# Designing an antibody Fv against VapC46

The surface this antibody Fv covers on the ribonuclease VapC46, from Mycobacterium tuberculosis, spans helices, short stretches of strand, loops and the N-terminus. Nonpolar side chains lie among arginines, histidines and aspartates, offering both hydrophobic packing and polar partners.

Target sequence: MAAIYLDSSAIVKLAVREPESDALRRYLRTRHPRVSSALARAEVMRALLDKGESARKAGRRALAHLDLLRVDKRVLDLAGGLLPFELRTLDAIHLATAQRLGVDLGRLCTYDDRMRDAAKTLGMAVIAPS

Starting design: VH: QVQLVQSGAEVKKPGASVKVSCKASGYTSTSGAMNWMRQAPGQGLEWMGWIFTGSGITTYADKFQGRVTFTLDTSISTAYMELSRLRSDDTAVYYCARLVQSDGDDPVEESIWGQGTLVTVSS VL: DVVMTQSPLSLPVTLGQPASISCRSSQSLEDDVFGPLLHWYLQKPGQSPQLLIYLVSKRASGVPDRFSGSGSGTDFTLKISRVEAEDVGVYYCMQELGMRLTFGQGTKLEIK

In silico complex, binder last:
């Protein structure tokens, strides 16, 4: 089966309990491979800075379940050219990283509406378990 | 139905390298991860890492980082594992395998494993 | 790293009798984000390993219901209610943390 790519919105739901968290965990338990960008190390931990040490520890555990792909020159060049024009840089880096997987990409998992819409425009299958 | 067919047994001297092939046949799927495992005589299974068979992106187990390389030849649907600086304790049967994912409520499909490749390292 | 320890390492059983195999992890698998990702494999003589039980207790496709798995925390058990000749082989527990896999050392089941 092809990889599930998680953006930081999805990874944060693995780390902290939100309404969708149980459905997301159940969806991911048997699905391999699970991937994201190395950006997620920073994005997830910054999102949890004010949530306490228990949440930050859970964030590190969630990240440990993912293969975090490098942000290299190829990814940055792809991200710089991605449409639509409104894409934020960090979102474009996630989408470019997911594109690097090519045929290995199964679904992109996100709970961010902008990311979902941009991913669909790029022809990616999108999932948000709830 | 996908089948994984591995290259034949090899005998190597310490310090040499070995390259094991794993060819997918039947339905061609170029997506997902190909895992590599080994099993030394009288020992348990040991995971070595995996490669995405479409993109060639790799992950290596810490124990093998720096000695193992996974590569692809997509034109013949074949994955390769090369282990360098062989030692006598690298004597093992080496396996390629695809782990099959579940769709939630359905049972996990059986993993598909190659038949194994015996690599013997002796002086 | 998580270490998986199996007991017994050798298990001679009379045909038709029950068998039980223990697997212990060096740390609790309940703390994991997904709960215990613990699986059981059977390697029959001369064959590659095959998945038997996944997620502690769920039978893989085609696995007879005489096989059952249970456990929590650090302690997990595989049971065979009535051993058949085809059950001979080496049983492995396996856990995963992310994409990394760790196997127990194996339990060789034999007919005596």
């Amino acid at each position: 089966m092809a990889a599930i790519y998680l953006d930081s919105s999805a990874i944060v739901k693995l780390a902290v309990r939100e309404p969708e968290s149980d459905a997301l965990r159940r969806y991911l338990r048997t699905r391999h491979p699970r991937v994201s960008s190395a950006l997620a190390r920073a994005e997830v931990m910054r999102a949890l800075l004010d949530k306490g040490e228990s949440a930050r520890k859970a964030g590190r555990r969630a990240l440990a379940h993912l293969d975090l792909l490098r942000v290299d020159k190829r990814v940055l060049d792809l991200a710089g050219g991605l449409l639509p024009f409104e894409l934020r840089t960090l979102d474009a880096i996630h989408l470019a990283t997911a594109q690097r997987l090519g045929v290995d990409l199964g679904r992109l998992c996100t709970y961010d509406d902008r990311m979902r819409d941009a991913a669909k425009t790029l022809g990616m299958a999108v999932i948000a378990p709830s | 139905q996908v089948q994984l067919v591995q290259s034949g047994a090899e005998v190597k001297k310490p310090g040499a390298s070995v390259k094991v092939s794993c060819k997918a046949s039947g339905y061609t799927s170029t997506s997902g991860a190909m895992n590599w495992m080994r099993q030394a005589p009288g020992q348990g299974l040991e995971w070595m890492g995996w490669i995405f068979t479409g993109s060639g992106i790799t992950t290596y187990a810490d124990k093998f980082q720096g000695r193992v390389t996974f590569t692809l030849d997509t034109s013949i649907s074949t994955a390769y594992m090369e282990l360098s600086r062989l030692r006598s304790d690298d004597t093992a049967v080496y396996y390629c395998a695809r782990l099959v994912q579940s769709d939630g409520d359905d049972p996990v499909e059986e993993s598909i494993w190659g038949q194994g490749t015996l690599v013997t390292v002796s002086s | 790293d998580v270490v998986m320890t199996q007991s017994p390492l050798s298990l001679p059983v009379t045909l038709g009798q029950p068998a039980s195999i223990s697997c212990r992890s060096s740390q609790s698998l309940e703390d994991d984000v997904f709960g215990p990702l613990l699986h059981w494999y059977l390697q029959k003589p001369g064959q590659s390993p095959q998945l038997l039980i996944y997620l502690v207790s769920k039978r893989a496709s085609g696995v007879p219901d005489r096989f059952s798995g249970s456990g929590s925390g650090t302690d997990f058990t595989l049971k065979i209610s009535r051993v058949e000749a085809e059950d001979v082989g080496v049983y492995y527990c396996m856990q995963e943390l992310g994409m990394r896999l760790t196997f127990g050392q194996g339990t060789k089941l034999e007919i005596k």

Binder residues are marked VH or VL, and unmarked residues belong to the target. Numbering runs sequentially along each chain, without an antibody numbering scheme. Each variant is made from, and compared with, the baseline, the best design so far. All structures and outcomes here are computed, with a modelled interface's score standing in for an assay.

1. VH Ile57 rests against Leu69 and Arg100, while VL Phe34 in CDR-L1 nestles among Leu14, Arg25, Leu28, Arg29, Arg34 and His65. What happens with VH I57Q/VL F34I? Prediction: The variant scores far below the baseline, and its position on the target is uncertain. Losing an aromatic ring and making a nonpolar contact polar could each be costly, but their effects cannot be separated.

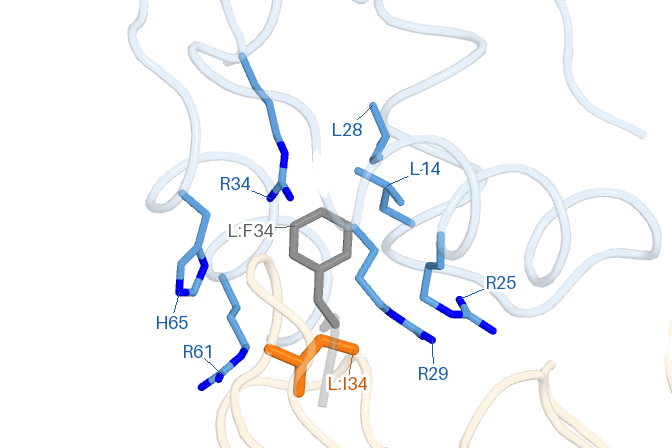
VL F34I is shown with the old side chain gray, the new one orange and target residues, including Leu14, Leu28, Arg34 and His65, blue. Throughout, dashed lines are the polar contacts of just the one model drawn; the text goes by what most predictions agree on, which may be fewer bonds.

2. VH Gly54 in CDR-H2 hydrogen-bonds to Asp104 through its backbone. How does VH G54K/VL F34S fare, changing this glycine along with the same phenylalanine? Prediction: It is expected to reduce affinity sharply, and no reliable complex emerges. Serine probably cannot fill the ring's space, and lysine may distort the glycine turn despite a charge that complements Asp104.

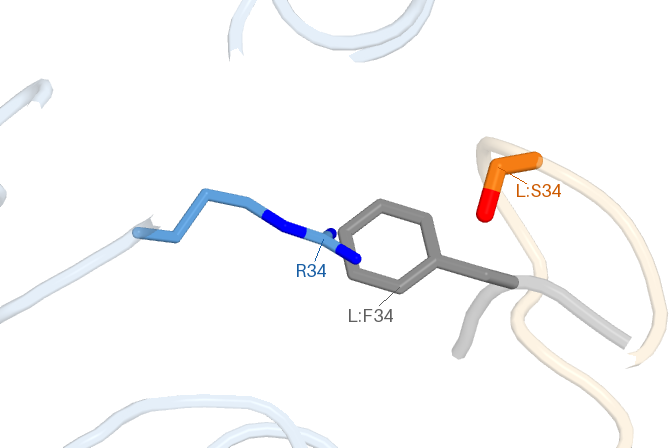
VL F34S appears near target Arg34, with the old binder laid onto the new pose.

3. VH Thr53 only grazes Asp104, and VL Leu37 lies at the fringe of Arg29, Arg34 and His65. What does VH T53I/VL L37M do? Prediction: The pair is superior by the score and becomes the baseline. VL Met37 packs against Arg29 and VL Leu97 picks up Ala64, while VH Ile53 stays marginal and VH Gln101 leaves Arg31. Flexible methionine may reach the arginine more easily than branched leucine, though either substitution could be responsible.

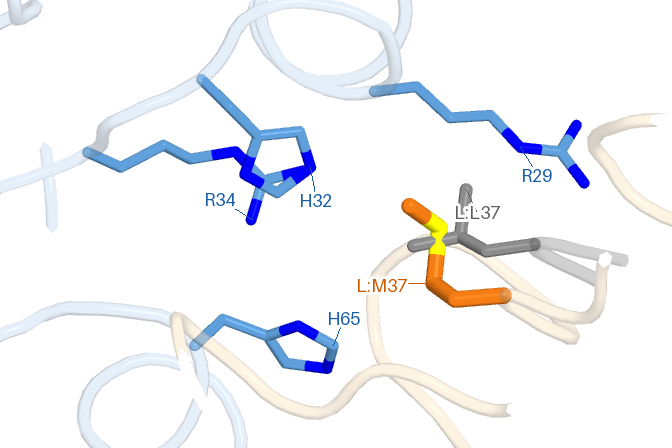
VL L37M is shown with target Arg29, His32, Arg34 and His65.

4. VL Val33 touches Leu14, Arg25, Arg61 and Ala62, whereas VL Gly35 has no lasting target contact. Where does VL V33I/G35P land? Prediction: It scores about level with the baseline and is not kept. VL Ile33 retains the valine's partners except Arg25, and VL Pro35 meets Arg29, but VL Asp32 loses its hydrogen bond to His65. Gains and losses within the loop may cancel.

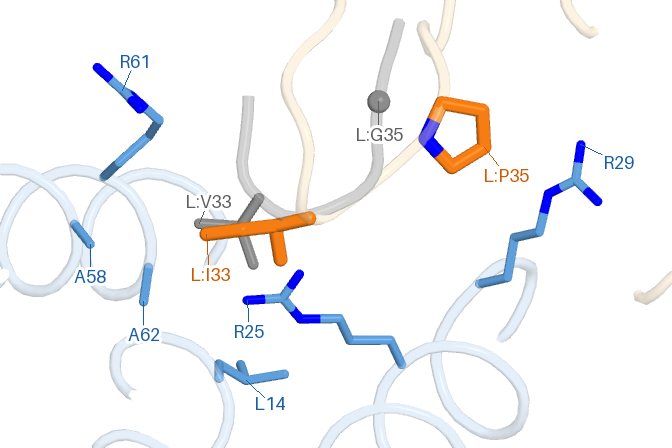
VL V33I/G35P is shown among target Leu14, Arg25, Arg29, Arg61 and Ala62.

5. VH Phe52 in CDR-H2 lies against Ala3, Pro33, Val35, Leu101 and Asp104. What follows from VH F52L alone? Prediction: The substitution is predicted to impair binding. VH Leu52 reaches only Pro33 and Asp104. Since leucine is also hydrophobic, this largely nonpolar patch seems to need the breadth of the ring as well.

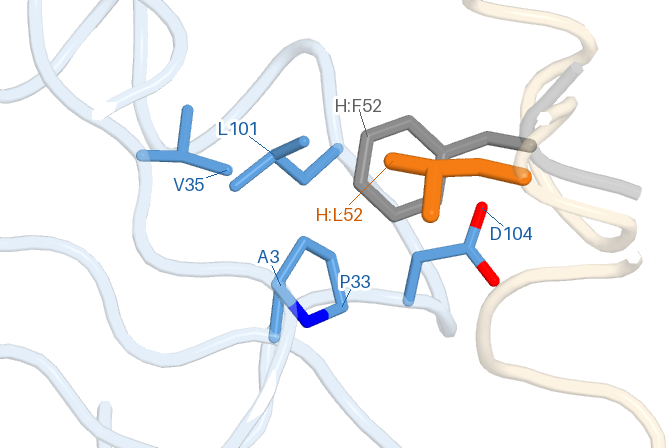
VH F52L is shown with target Ala3, Pro33, Val35, Leu101 and Asp104.

6. VH Ser102 in CDR-H3 brushes Met1, Thr30 and Arg31, and VL Gly35 still lacks a steady partner. How does VH S102T/VL G35P compare? Prediction: It scores above the baseline, and both substitutions are carried forward. VH Thr102 hydrogen-bonds to the Thr30 backbone, VL Pro35 rests on Arg29, and VH Ser31 and VH Val108 engage the target's N-terminus. Both new residues restrict backbone motion and may steady their loops. The proline brought no net gain in variant 4, so it cannot be credited alone.

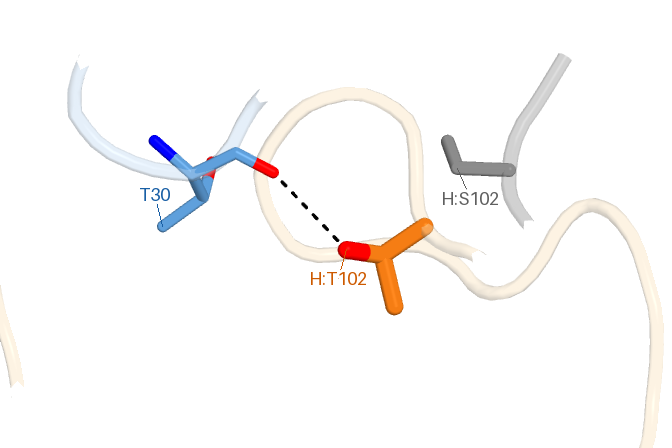
VH S102T appears beside target Thr30, with the old binder laid onto the new pose.

7. VH Ile53 skims Asp104, and VL Pro35 contacts Arg29. What if VH I53T/VL P35G restores the starting residues? Prediction: The reversion is inferior by the score, so the baseline stands. VL Gly35 gives up Arg29, VH Thr53 remains peripheral, and VH Ser31 loses Met1, Ala2 and Asp104. At least one of the replaced residues appears useful, perhaps by shaping its loop.

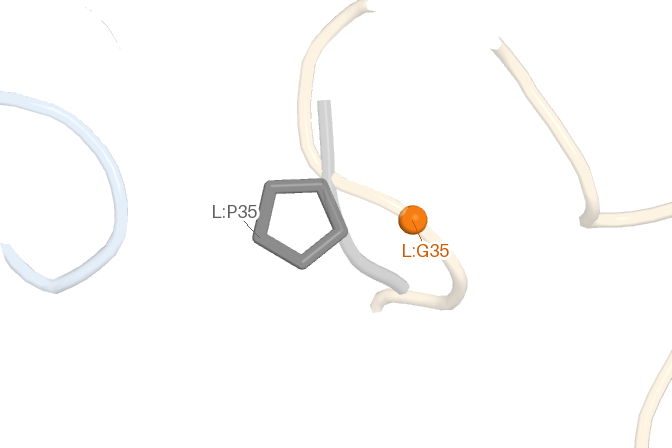
VL P35G is shown with the old binder laid onto the new pose and no target residue near enough to draw.

8. VH Phe52 now covers Pro33, Val35, Leu101 and Asp104, while VH Asp103 touches Met1 and forms a salt bridge with Arg31. What comes of VH F52K/D103E? Prediction: Binding is predicted to be severely impaired, and the complex cannot be modelled with confidence. Putting a charge on the nonpolar patch is a plausible cause, though the longer glutamate could also upset the salt bridge.

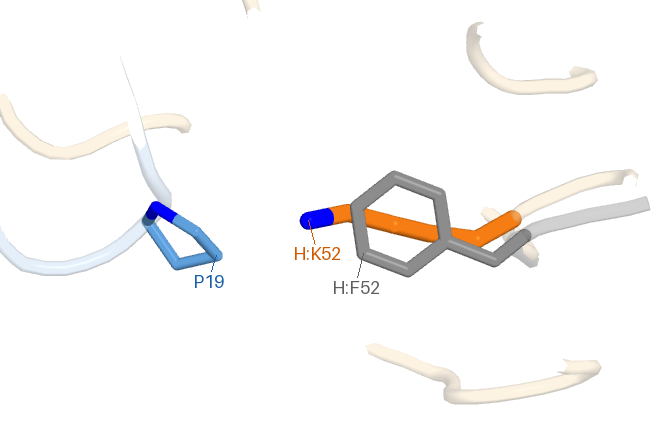
VH F52K appears with target Pro19, the old binder being laid onto the new pose.

9. Neither VH Val100 nor VH Glu110, both in CDR-H3, touches the target consistently. What is the effect of VH V100D/E110I? Prediction: This variant scores below the baseline. The new residues make no steady contact either, so direct interactions do not explain the result. VH Ser31 and VH Gln101 lose contacts at the target's N-terminus, which may reflect a shift in the loops.

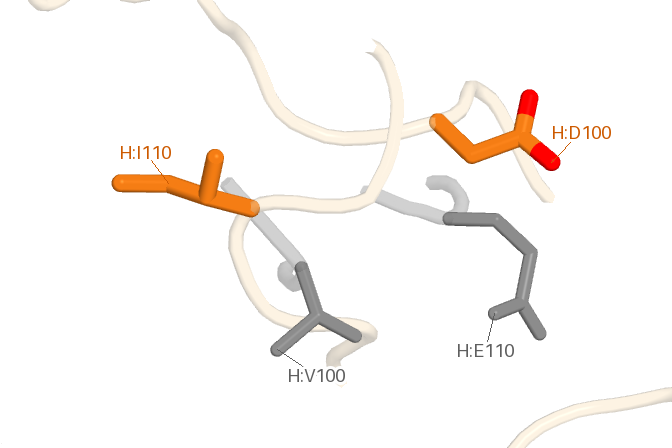
VH V100D/E110I is shown with the old binder laid onto the new pose and no target residue within drawing range.

10. VH Ala33 in CDR-H1 has no regular partner on the target. How does VH A33V turn out? Prediction: It is expected to enhance affinity and joins the baseline. VH Val33 just reaches Pro33, and VH Phe52 regains Ala3. The added bulk may support the ring's packing, although these small contact changes are only a partial explanation.

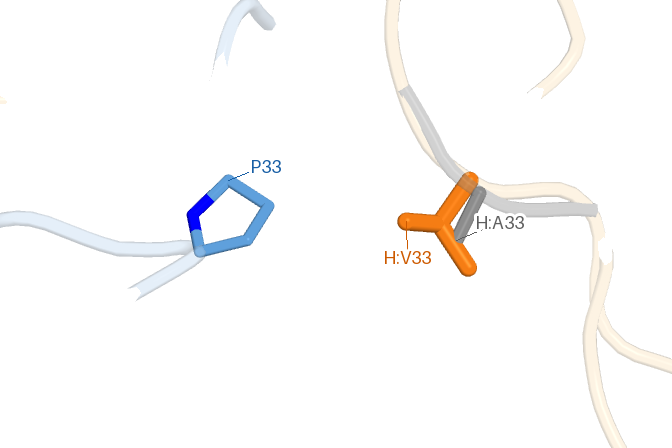
VH A33V is shown beside target Pro33.

11. VL Val33 now sits against Leu14 and Arg25. What does VL V33Q bring? Prediction: By the score, it is inferior to the baseline. VL Gln33 hydrogen-bonds to Arg25 and packs against it but loses Leu14. The new bond apparently fails to repay the lost nonpolar contact, which isoleucine preserved in variant 4.

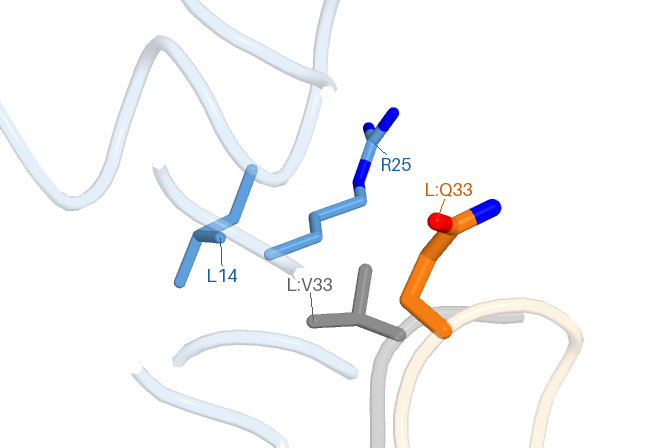
VL V33Q is shown with target Leu14 and Arg25.

12. VH Asp103 still pairs with Arg31 and leans on Met1. What happens with VH D103G? Prediction: The change is expected to reduce affinity. VH Gly103 only grazes Arg29 and Thr30, the salt bridge is gone, and VH Thr102 loses its bond to the Thr30 backbone. The carboxylate probably anchors the loop, while glycine may also loosen it.

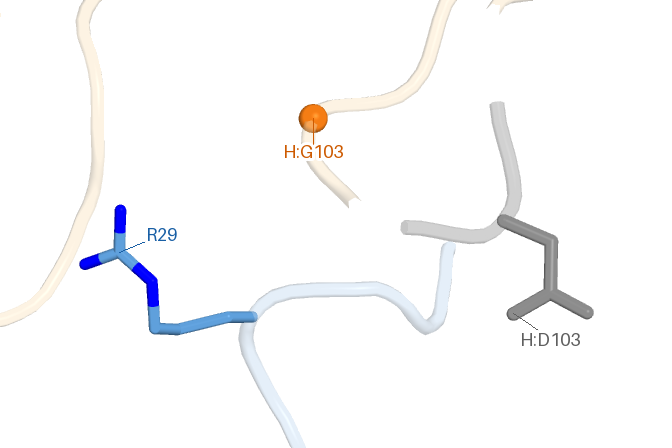
VH D103G appears near target Arg29, with the old binder laid onto the new pose.

13. VH Phe52 spans the patch from Ala3 to Leu101, and VH Ser55 touches Leu101 while hydrogen-bonding to Asp104 through both backbone and side chain. How does VH F52I/S55D fare? Prediction: It is far inferior by the score, with no dependable placement on the target. Isoleucine may cover too little, as leucine seemed to, and the new aspartate may repel Asp104. The share of each is unknown.

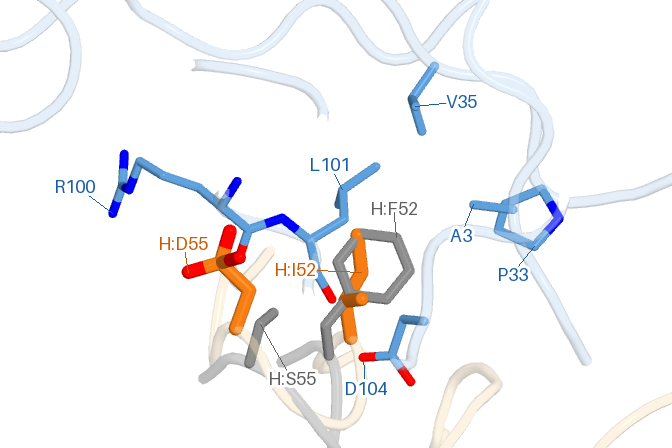
VH F52I/S55D is shown among target Ala3, Pro33, Val35, Arg100, Leu101 and Asp104.

14. VH Ile57 now contacts Arg100 and Leu101. What does VH I57V do? Prediction: The score is essentially unchanged, and the baseline keeps isoleucine. VH Val57 holds both partners and adds Leu69, while contacts elsewhere come and go. This site seems to accept either branched nonpolar side chain.

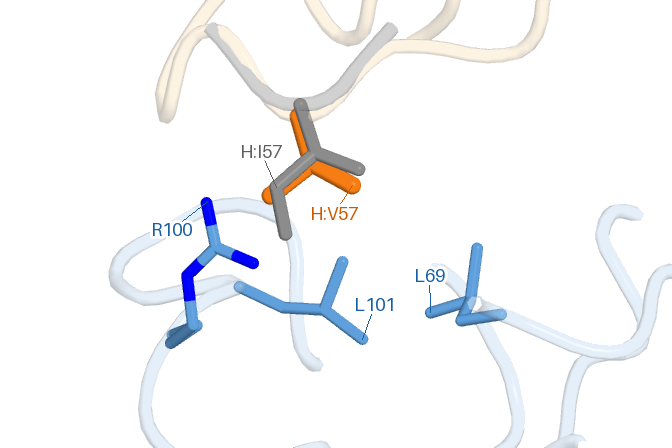
VH I57V is shown with target Leu69, Arg100 and Leu101.

The best design overall is variant 10, carrying VH A33V/T53I/S102T and VL G35P/L37M. It scores far above the start, and its interface is modelled with confidence.

Final design: VH: QVQLVQSGAEVKKPGASVKVSCKASGYTSTSGVMNWMRQAPGQGLEWMGWIFIGSGITTYADKFQGRVTFTLDTSISTAYMELSRLRSDDTAVYYCARLVQTDGDDPVEESIWGQGTLVTVSS VL: DVVMTQSPLSLPVTLGQPASISCRSSQSLEDDVFPPMLHWYLQKPGQSPQLLIYLVSKRASGVPDRFSGSGSGTDFTLKISRVEAEDVGVYYCMQELGMRLTFGQGTKLEIK

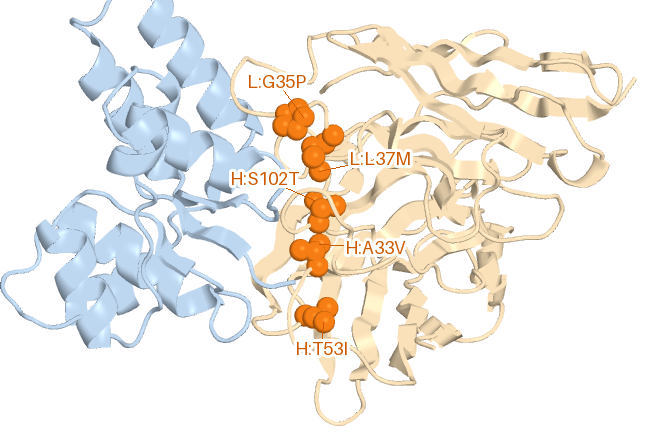
The whole final complex has the target in pale blue, the binder in pale orange and the side chains that differ from the start as orange spheres.

Against this target, the predictions favor an aromatic ring at VH 52 over Ala3, Pro33, Val35 and Leu101, together with valine at VH 33. They favor aspartate at VH 103 facing Arg31, and a branched nonpolar residue at VL 33 beside Leu14. At VH 57, isoleucine and valine serve about equally. Single substitutions support each of these preferences.

With less certainty, because the evidence comes from pairs, they favor keeping VL Phe34 among Leu14, Arg34 and His65, and VH Gly54 and VH Ser55 as hydrogen-bond partners for Asp104. The same caution applies to VH Thr102 at Thr30, VL Pro35 at Arg29, VL Met37, which ends up against His32, and the peripheral VH Ile53. The predictions argue against shrinking either phenylalanine, placing charge on the nonpolar patch or an acid beside Asp104, and trading the Leu14 contact for a hydrogen bond. They also call for care with CDR-H3 residues that make no steady target contact.